The target is a DUF192 domain-containing protein from Aeromicrobium.

Target sequence: MTRLIVDGRDVAPVEIADTARSRRRGLLGRDGIDGALWLRPCRHVHGLRMRFDLDIAHVTRSGHVIAVDVLRRNRLGSFQRGTASIIEAERGAFEQWGLVAGSHVAAEPAS

Starting nanobody, numbered sequentially along the chain: QVQLQESGGGLVQAGGSLRLSCAASGNPDDLVNMGWYRQAPGKEREFVAAIFLGVELLYADSVKGRFTISRDNAKNTVYLQMNSLKPEDTAVYYCASGNPDYWGQGTQVTVSS

Predicted structure:
């Protein structure tokens, strides 16, 4: 089980979407997610046809969080210069994990 | 700071065409993802069409084949060409940029039967 690490803390499970099909699919058709989905590479997302609102983190190639946003259902996503990948979670999850702009994130196997 | 101004709405007979324009100004990064939504009286605002990253197009199923979204980067203007209009296309049409939520004031499109 892959884990999301935020500033050295194991906070949640994370699914990695690293194929074109999995990135295009994203969280479509789901009513929620336990933990996060990390799309890499990925430069933008949108909320069209989503069933729930998302917390979105824009992440550089080195794992630095440039920005965090809330992406409501049926809305266009933002563009953030320097984005190499995107982390998605249920709205409110990032607050619980302390994931903010300036955080460092990684994906690690469970210990 | 983003400002969006729609124009080109009006009254048209069913089967006719209109072209909507959205003049945009502000931080270029906030204008990369843009689109059109519409709202009929008593209904929720619904997605119509979008351009992502300046190149990726998406349309609502109800308008595919009839509407075309395009962008003129030199003028920072997004267009919605609406052909084969139907009475159910009657709505206020809103230009939108990505998150955070920037919206224009809207332009009325009325399609008479």
């Amino acid at each position: 089980m892959t884990r999301l690490i935020v500033d050295g803390r194991d906070v949640a499970p994370v699914e990695i979407a690293d194929t074109a099909r999995s990135r295009r699919r994203g969280l479509l058709g789901r009513d929620g997610i336990d933990g996060a989905l990390w799309l890499r590479p990925c430069r933008h997302v949108h909320g069209l046809r989503m069933r729930f609102d998302l917390d979105i983190a824009h992440v550089t190639r080195s794992g630095h969080v440039i920005a965090v946003d809330v992406l409501r259902r049926n809305r266009l996503g933002s563009f953030q210069r320097g984005t190499a990948s995107i982390i998605e979670a249920e709205r409110g999850a990032f607050e619980q994990w302390g994931l903010v702009a300036g955080s460092h994130v990684a994906a690690e196997p469970a210990s | 700071q983003v400002q969006l101004q729609e124009s080109g709405g009006g009254l048209v007979q069913a089967g006719g065409s209109l072209r909507l324009s959205c003049a945009a100004s502000g931080n270029p990064d906030d204008l990369v993802n843009m689109g059109w939504y519409r709202q009929a009286p008593g209904k929720e605002r619904e997605f119509v069409a979008a351009i992502f990253l300046g190149v990726e197009l998406l349309y609502a199923d109800s308008v595919k084949g009839r509407f075309t979204i395009s962008r003129d980067n030199a003028k920072n203007t997004v267009y919605l060409q609406m052909n084969s209009l139907k009475p159910e296309d009657t709505a206020v049409y809103y230009c939108a940029s990505g998150n955070p939520d920037y919206w224009g004031q809207g332009t009325q499109v009325t399609v008479s039967s």

All structures and binding effects here are computed predictions, not laboratory measurements.

The first variant puts leucine in place of the nanobody's Gly98, asparagine in place of Asp101 and histidine in place of Tyr102, all in CDR3. Gly98 grazes the target's Arg75, Leu76 and Gly77, Asp101 forms a salt bridge with Arg75, and Tyr102 brushes that arginine. The predicted interaction loses a great deal of strength against the starting design. No reliable binding arrangement emerges, possibly because a charge pair is lost and leucine crowds the target's loop.

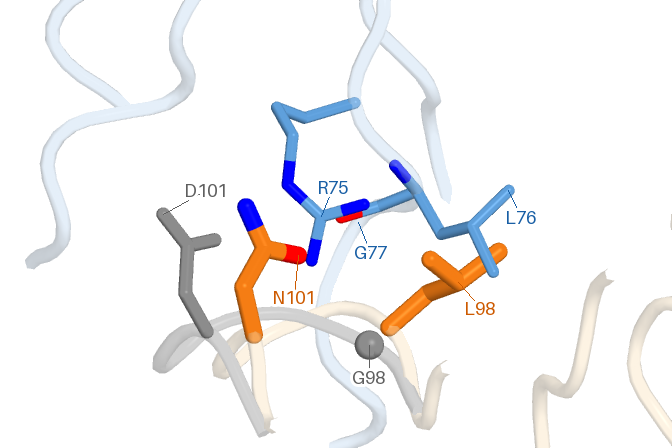
Asn101 and Leu98 overlaid on the starting pose near Arg75, Leu76 and Gly77, with old side chains gray, new ones orange and target residues blue. Only one of the repeated predictions is pictured each time, with dashes for its possible hydrogen bonds; the text goes by what most predictions agree on, which may be fewer bonds.

Next come aspartate in place of Leu53 in CDR2 and glutamine in place of Asn99 in CDR3. Leu53 rests against the target's His44 and Phe79, while Asn99 hydrogen-bonds to the target backbone at Val70 and Leu76. I'd call this pair a winner for predicted binding, and both carry forward. Asp53 forms a salt bridge with the target's Arg43. Gln99 keeps those backbone bonds and reaches the target's Asp69, Leu71 and Arg72. Either the charge pairing or the longer reach could explain the gain.

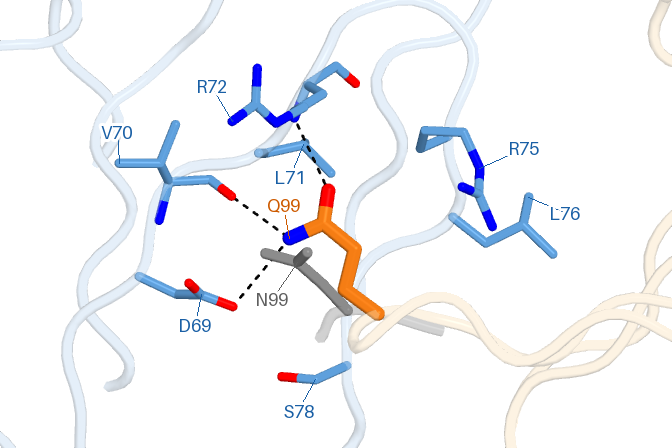
Glutamine in place of Asn99, with target residues including Asp69, Val70, Leu71 and Arg72.

Now take threonine in place of Asp29 in CDR1, leucine in place of Phe52 and arginine in place of Ala96. Asp29 pairs with the target's Arg81 and touches Phe79, Phe52 sits against His44, His46 and Leu76, and Ala96 skims Arg75. If we introduce these, we see much looser predicted binding than in the best design so far. The docking is uncertain, but losing a salt bridge and an aromatic ring could both be costly.

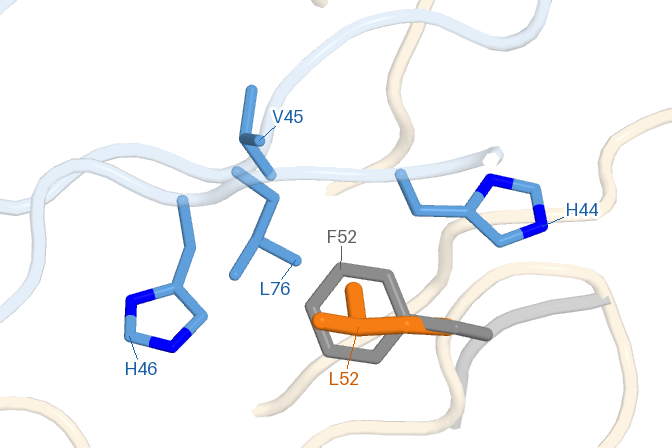
Leu52 overlaid on the earlier pose beside the target's His44, His46 and Leu76.

Another variant has isoleucine in place of Val32, asparagine in place of Asp53 and glycine in place of Ser97. The old residues respectively lean on the target's Phe79, pair with Arg43 and graze Arg75. Evaluated together, the substitutions badly hurt predicted binding. The model finds no convincing fit, and one suspect is asparagine's lack of a charge to offer Arg43.

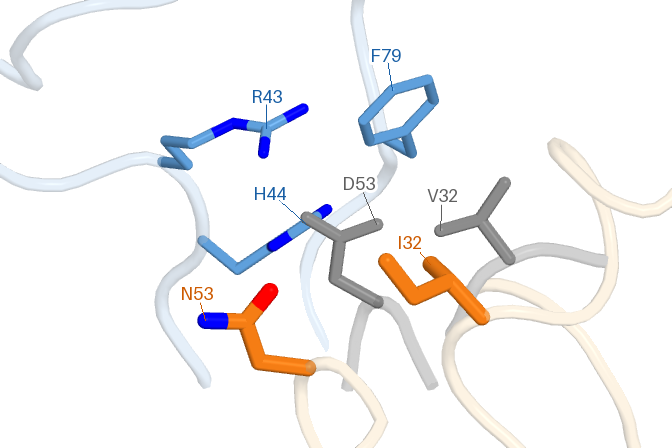
Asn53 and Ile32 with the target's Arg43, His44 and Phe79.

Then we have tryptophan in place of each of Val32, Gln99 and Asp101, plus isoleucine in place of Gly98. Val32 touches the target's Phe79, Gly98 skims Leu76 and Gly77, Gln99 makes its hydrogen bonds, and Asp101 pairs with Arg75. The modelled interaction falls far below the best design so far. With no dependable structure, I can only suggest that so much bulk displaces polar contacts.

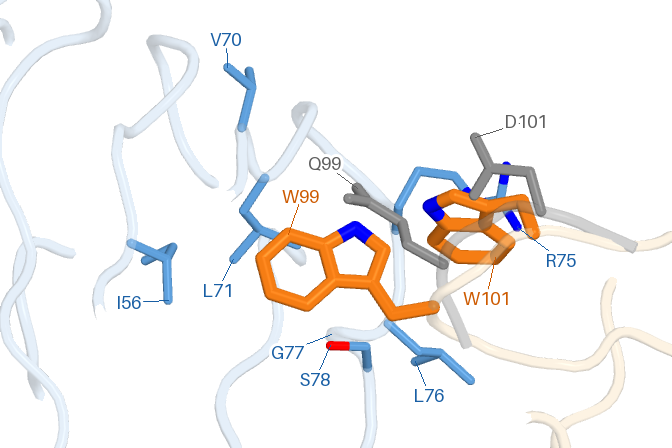
Trp99 and Trp101 overlaid on the earlier pose near the target's Val70, Leu71, Arg75 and Leu76.

Consider tyrosine in place of both Asn33 and Gly98, leucine in place of Ala50 and asparagine in place of Phe52. Asn33 hydrogen-bonds to the target backbone at Gly77 and Ser78. Gly98, Ala50 and Phe52 all border the target's Leu76, with Phe52 also covering His44 and His46. I'd call this set a heavy loser for predicted binding. Its placement is unresolved, perhaps because the snug surroundings of Leu76 are disrupted.

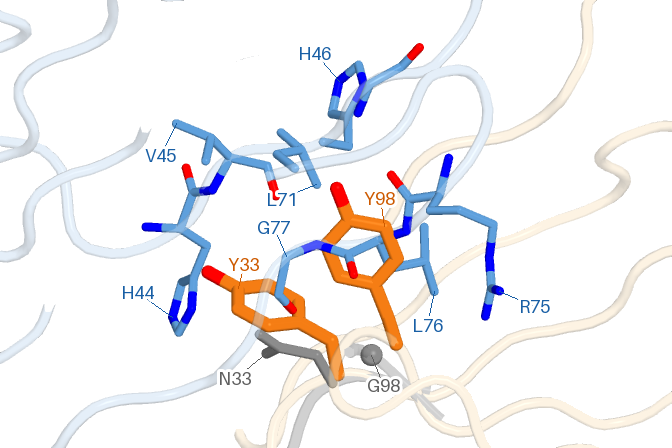
Tyr33 and Tyr98 overlaid on the earlier pose near the target's His44, His46, Leu76 and Gly77.

The next set is alanine in place of Met34, asparagine in place of Gly54, aspartate in place of Glu56 and isoleucine in place of Leu58. Met34 brushes the target's Leu76, Gly54 and Glu56 have no steady partner, and Leu58 lies against His46 and Leu48. With these we see tighter predicted binding, so all four stay.

Asp56 hydrogen-bonds to the target's His44 and nestles against it, suggesting that the shorter acid fits better, though it isn't tested alone. Ala34 and Ile58 keep their predecessors' contacts, and Asn54 stays clear. The binder's Gln99 trades Asp69, Val70 and Leu71 for a hydrogen bond to the target's Phe79 backbone.

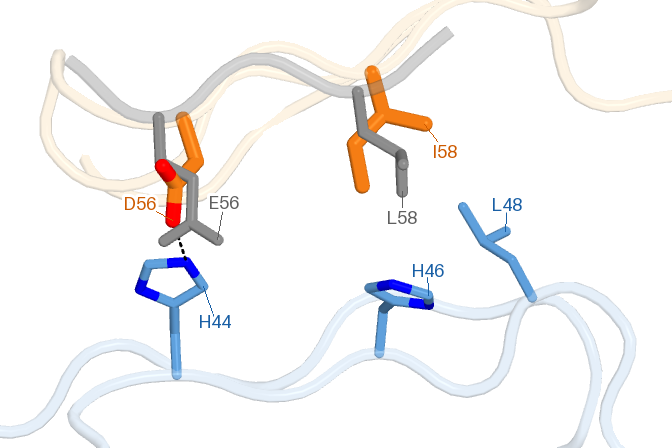
Ile58 and Asp56 beside the target's His44, His46 and Leu48.

From there, try glutamine in place of Ile58 and tryptophan in place of Asp101. Ile58 contacts the target's His46 and Leu48, and Asp101 now bridges to Arg72 and Arg75. The combination sharply hurts computed binding. No trustworthy complex results, plausibly because a hydrophobic contact turns polar while the arginines lose their partner.

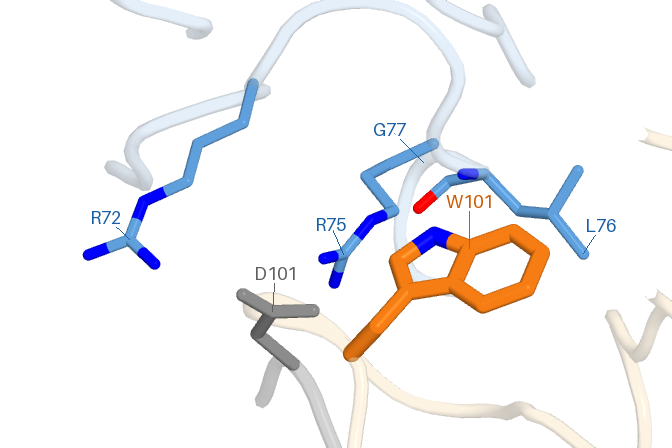
Trp101 overlaid on the earlier pose near the target's Arg72 and Arg75.

Next are alanine in place of Val32, serine in place of Pro100 and lysine in place of Tyr102. Only Val32 has a steady target contact, with Phe79. The predicted interaction gains strength over the best design so far, and all three are kept. Ala32 still touches Phe79, Ser100 grazes Arg75, and Lys102 has no steady partner. The binder's Gln99 now lies against Phe79 as Asn33 lets go of it. Alanine may let that ring settle differently, but the contacts don't clearly explain the gain.

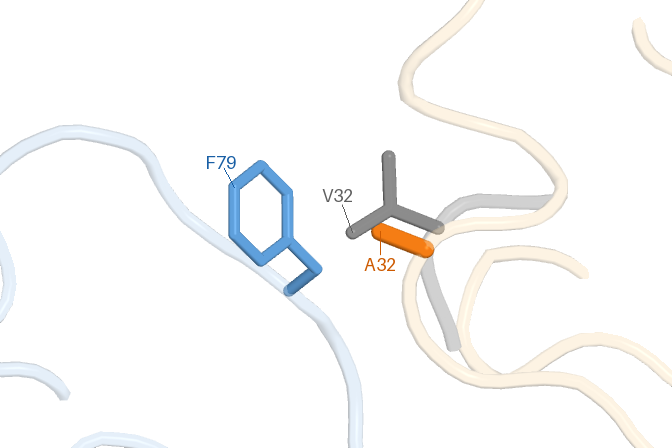
Alanine in place of Val32 beside the target's Phe79.

Now comes tryptophan in place of Phe52, with alanine in place of Asp56 and proline in place of Ala96. Phe52 covers the target's His44, His46 and Leu76, Asp56 bonds to His44, and Ala96 skims Leu76. I'd call this a big loser in the predictions. The fit is uncertain, but alanine cannot make that side-chain hydrogen bond, and proline may distort the strand entering CDR3.

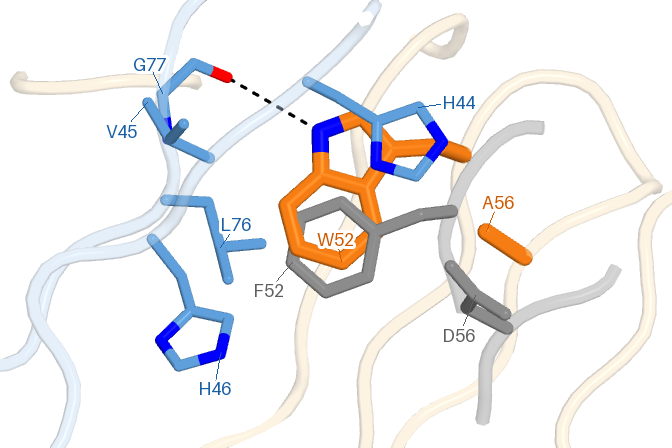
Trp52 and Ala56 with the target's His44, His46 and Leu76.

Take tryptophan in place of Asp29, threonine in place of Ala50 and methionine in place of Gly98. Asp29 meets the target's Phe79 and Arg81, Ala50 touches Leu76, and Gly98 skirts Leu76 through Ser78. Introducing them gives far looser predicted binding. The nanobody finds no clear seat, which could reflect crowding or the lost salt bridge.

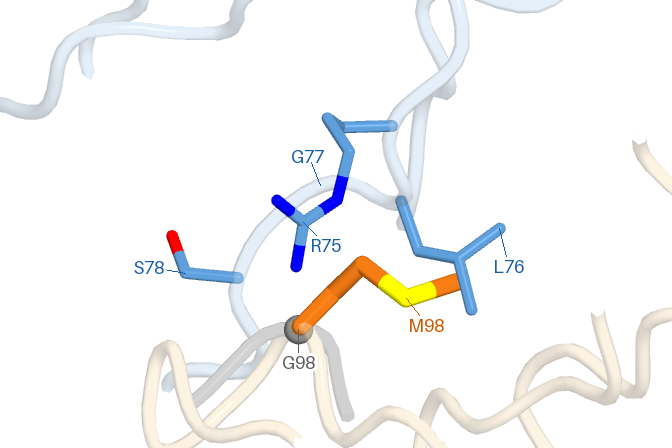
Met98 overlaid on the earlier pose along the target's Arg75 through Ser78.

Another variant carries leucine in place of Ala32, tyrosine in place of Phe52 and asparagine in place of Asp56. These sites face the target's Phe79, the His44, His46 and Leu76 patch, and His44, respectively. Together they greatly hurt predicted binding.

Leu32 and Asn56 keep the old contacts, while Tyr52 hydrogen-bonds to the target backbone at Val45 and Gly77 but leaves His46. The binder's Asp29 loses Phe79, and its Ala50 loses Leu76. The larger side chains may disturb close packing, and the added hydrogen bonds evidently don't rescue the variant.

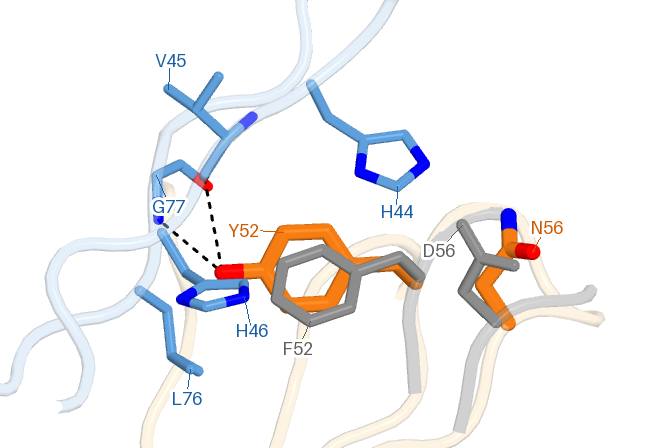
Tyr52 and Asn56 with the target's His44, Val45, His46, Leu76 and Gly77.

Then try serine in place of Asp29, which meets the target's Phe79 and Arg81, and alanine in place of Ser100, which just grazes Arg75. The computed interaction is far weaker than in the best design so far. No credible arrangement emerges. Since position 100 contributes little contact, I suspect the lost Arg81 salt bridge.

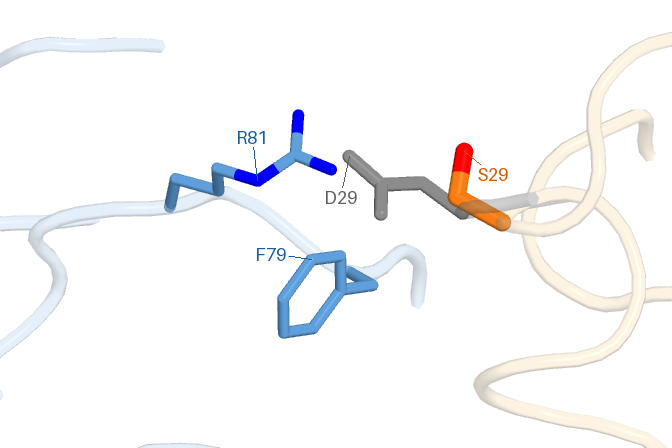
Serine in place of Asp29 near the target's Phe79 and Arg81.

Next we have leucine in place of Ala32, phenylalanine in place of Asn33 and alanine in place of Gly98. Ala32 touches the target's Phe79, Asn33 bonds to the Gly77 and Ser78 backbone, and Gly98 skims the same loop. I'd call this a major loser for predicted binding. The geometry is unsettled, but phenylalanine cannot replace asparagine's hydrogen bonds, and all three add bulk.

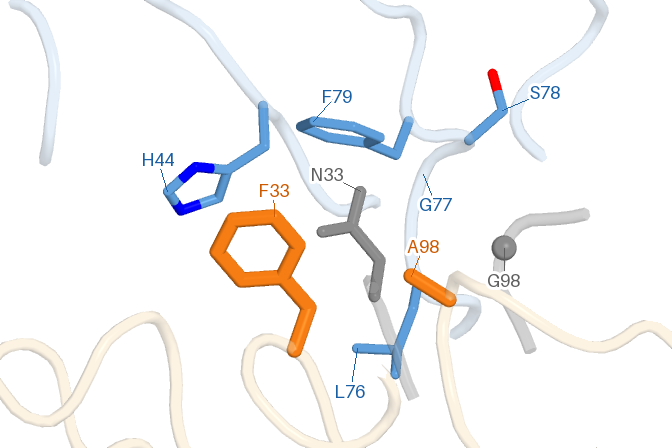
Phe33 and Ala98 near the target's Leu76 through Phe79.

Consider tryptophan in place of Phe52, asparagine in place of Asp53, glutamate in place of Asp56 and valine in place of Ala96. The old residues respectively cover the target's histidines and Leu76, pair with Arg43, bond to His44 and brush Leu76. We see much looser predicted binding, with no reliable docking. Earlier designs tolerate Glu56, so I lean toward the oversized ring or the lost charge as causes.

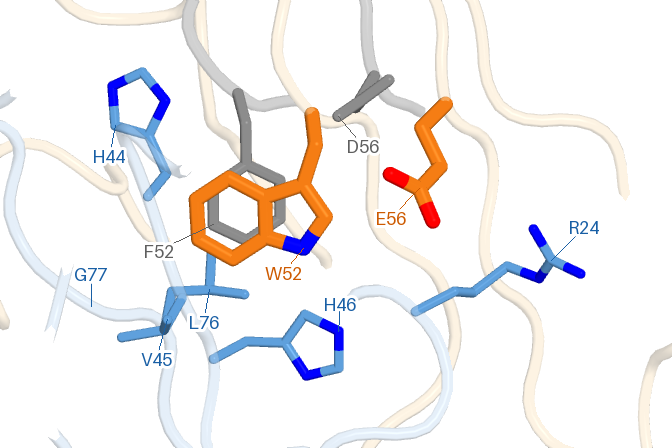
Trp52 and Glu56 with target residues including His44, His46 and Leu76.

Now take arginine in place of Asn33, which bonds to the target's Gly77 and Ser78 backbone, and leucine in place of Gly35, which grazes Leu76. This pair severely hurts modelled binding. The model cannot place it with confidence, perhaps because neither larger side chain has room against the loop.

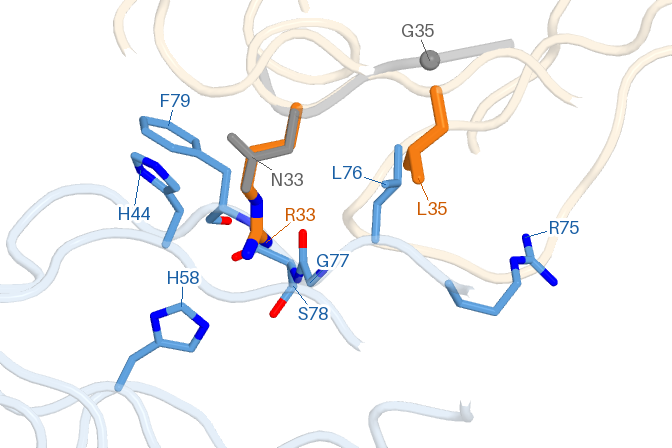
Arg33 and Leu35 overlaid on the earlier pose near the target's Arg75 through Phe79.

The best design overall is the one that adds Ala32, Ser100 and Lys102 to the previously kept Ala34, Asp53, Asn54, Asp56, Ile58 and Gln99. Its interface is confidently modelled, and it is predicted to bind far better than the start.

Final sequence: QVQLQESGGGLVQAGGSLRLSCAASGNPDDLANAGWYRQAPGKEREFVAAIFDNVDLIYADSVKGRFTISRDNAKNTVYLQMNSLKPEDTAVYYCASGQSDKWGQGTQVTVSS

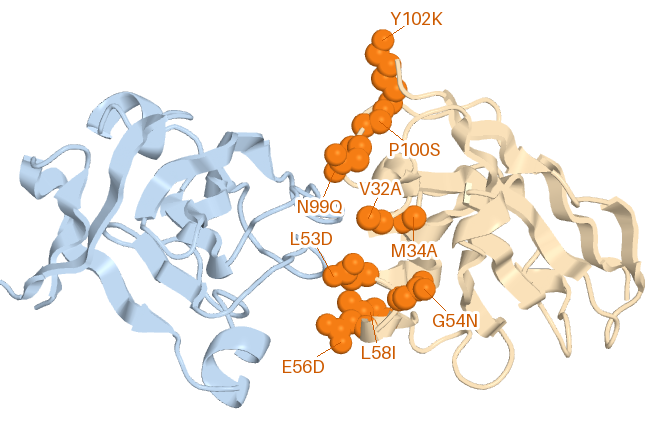
The final complex, with the target pale blue, the binder pale orange and side chains that differ from the start as orange spheres.

Every substitution came with others, so individual preferences are inferences. The predictions favor aspartates at binder positions 29, 53 and 56, facing the target's Arg81, Arg43 and His44. They favor Phe52 against the target's histidines and Leu76, small alanines at 32 and 50 beside Phe79 and Leu76, and hydrophobic Ile58 against His46 and Leu48. The binder's Asn33 and Gln99 supply amides for the target backbone from Gly77 to Phe79, while framework residues Tyr37, Phe47 and Trp103 meet Asn74, Leu48 and Arg75.

The predictions argue against neutralizing those aspartates, replacing Phe52 or Asn33, or adding bulk at 32, 35, 50, 96 and 98. I'd also keep Asp101: its salt bridges are not among the final contacts, but every variant replacing it is predicted to bind far worse.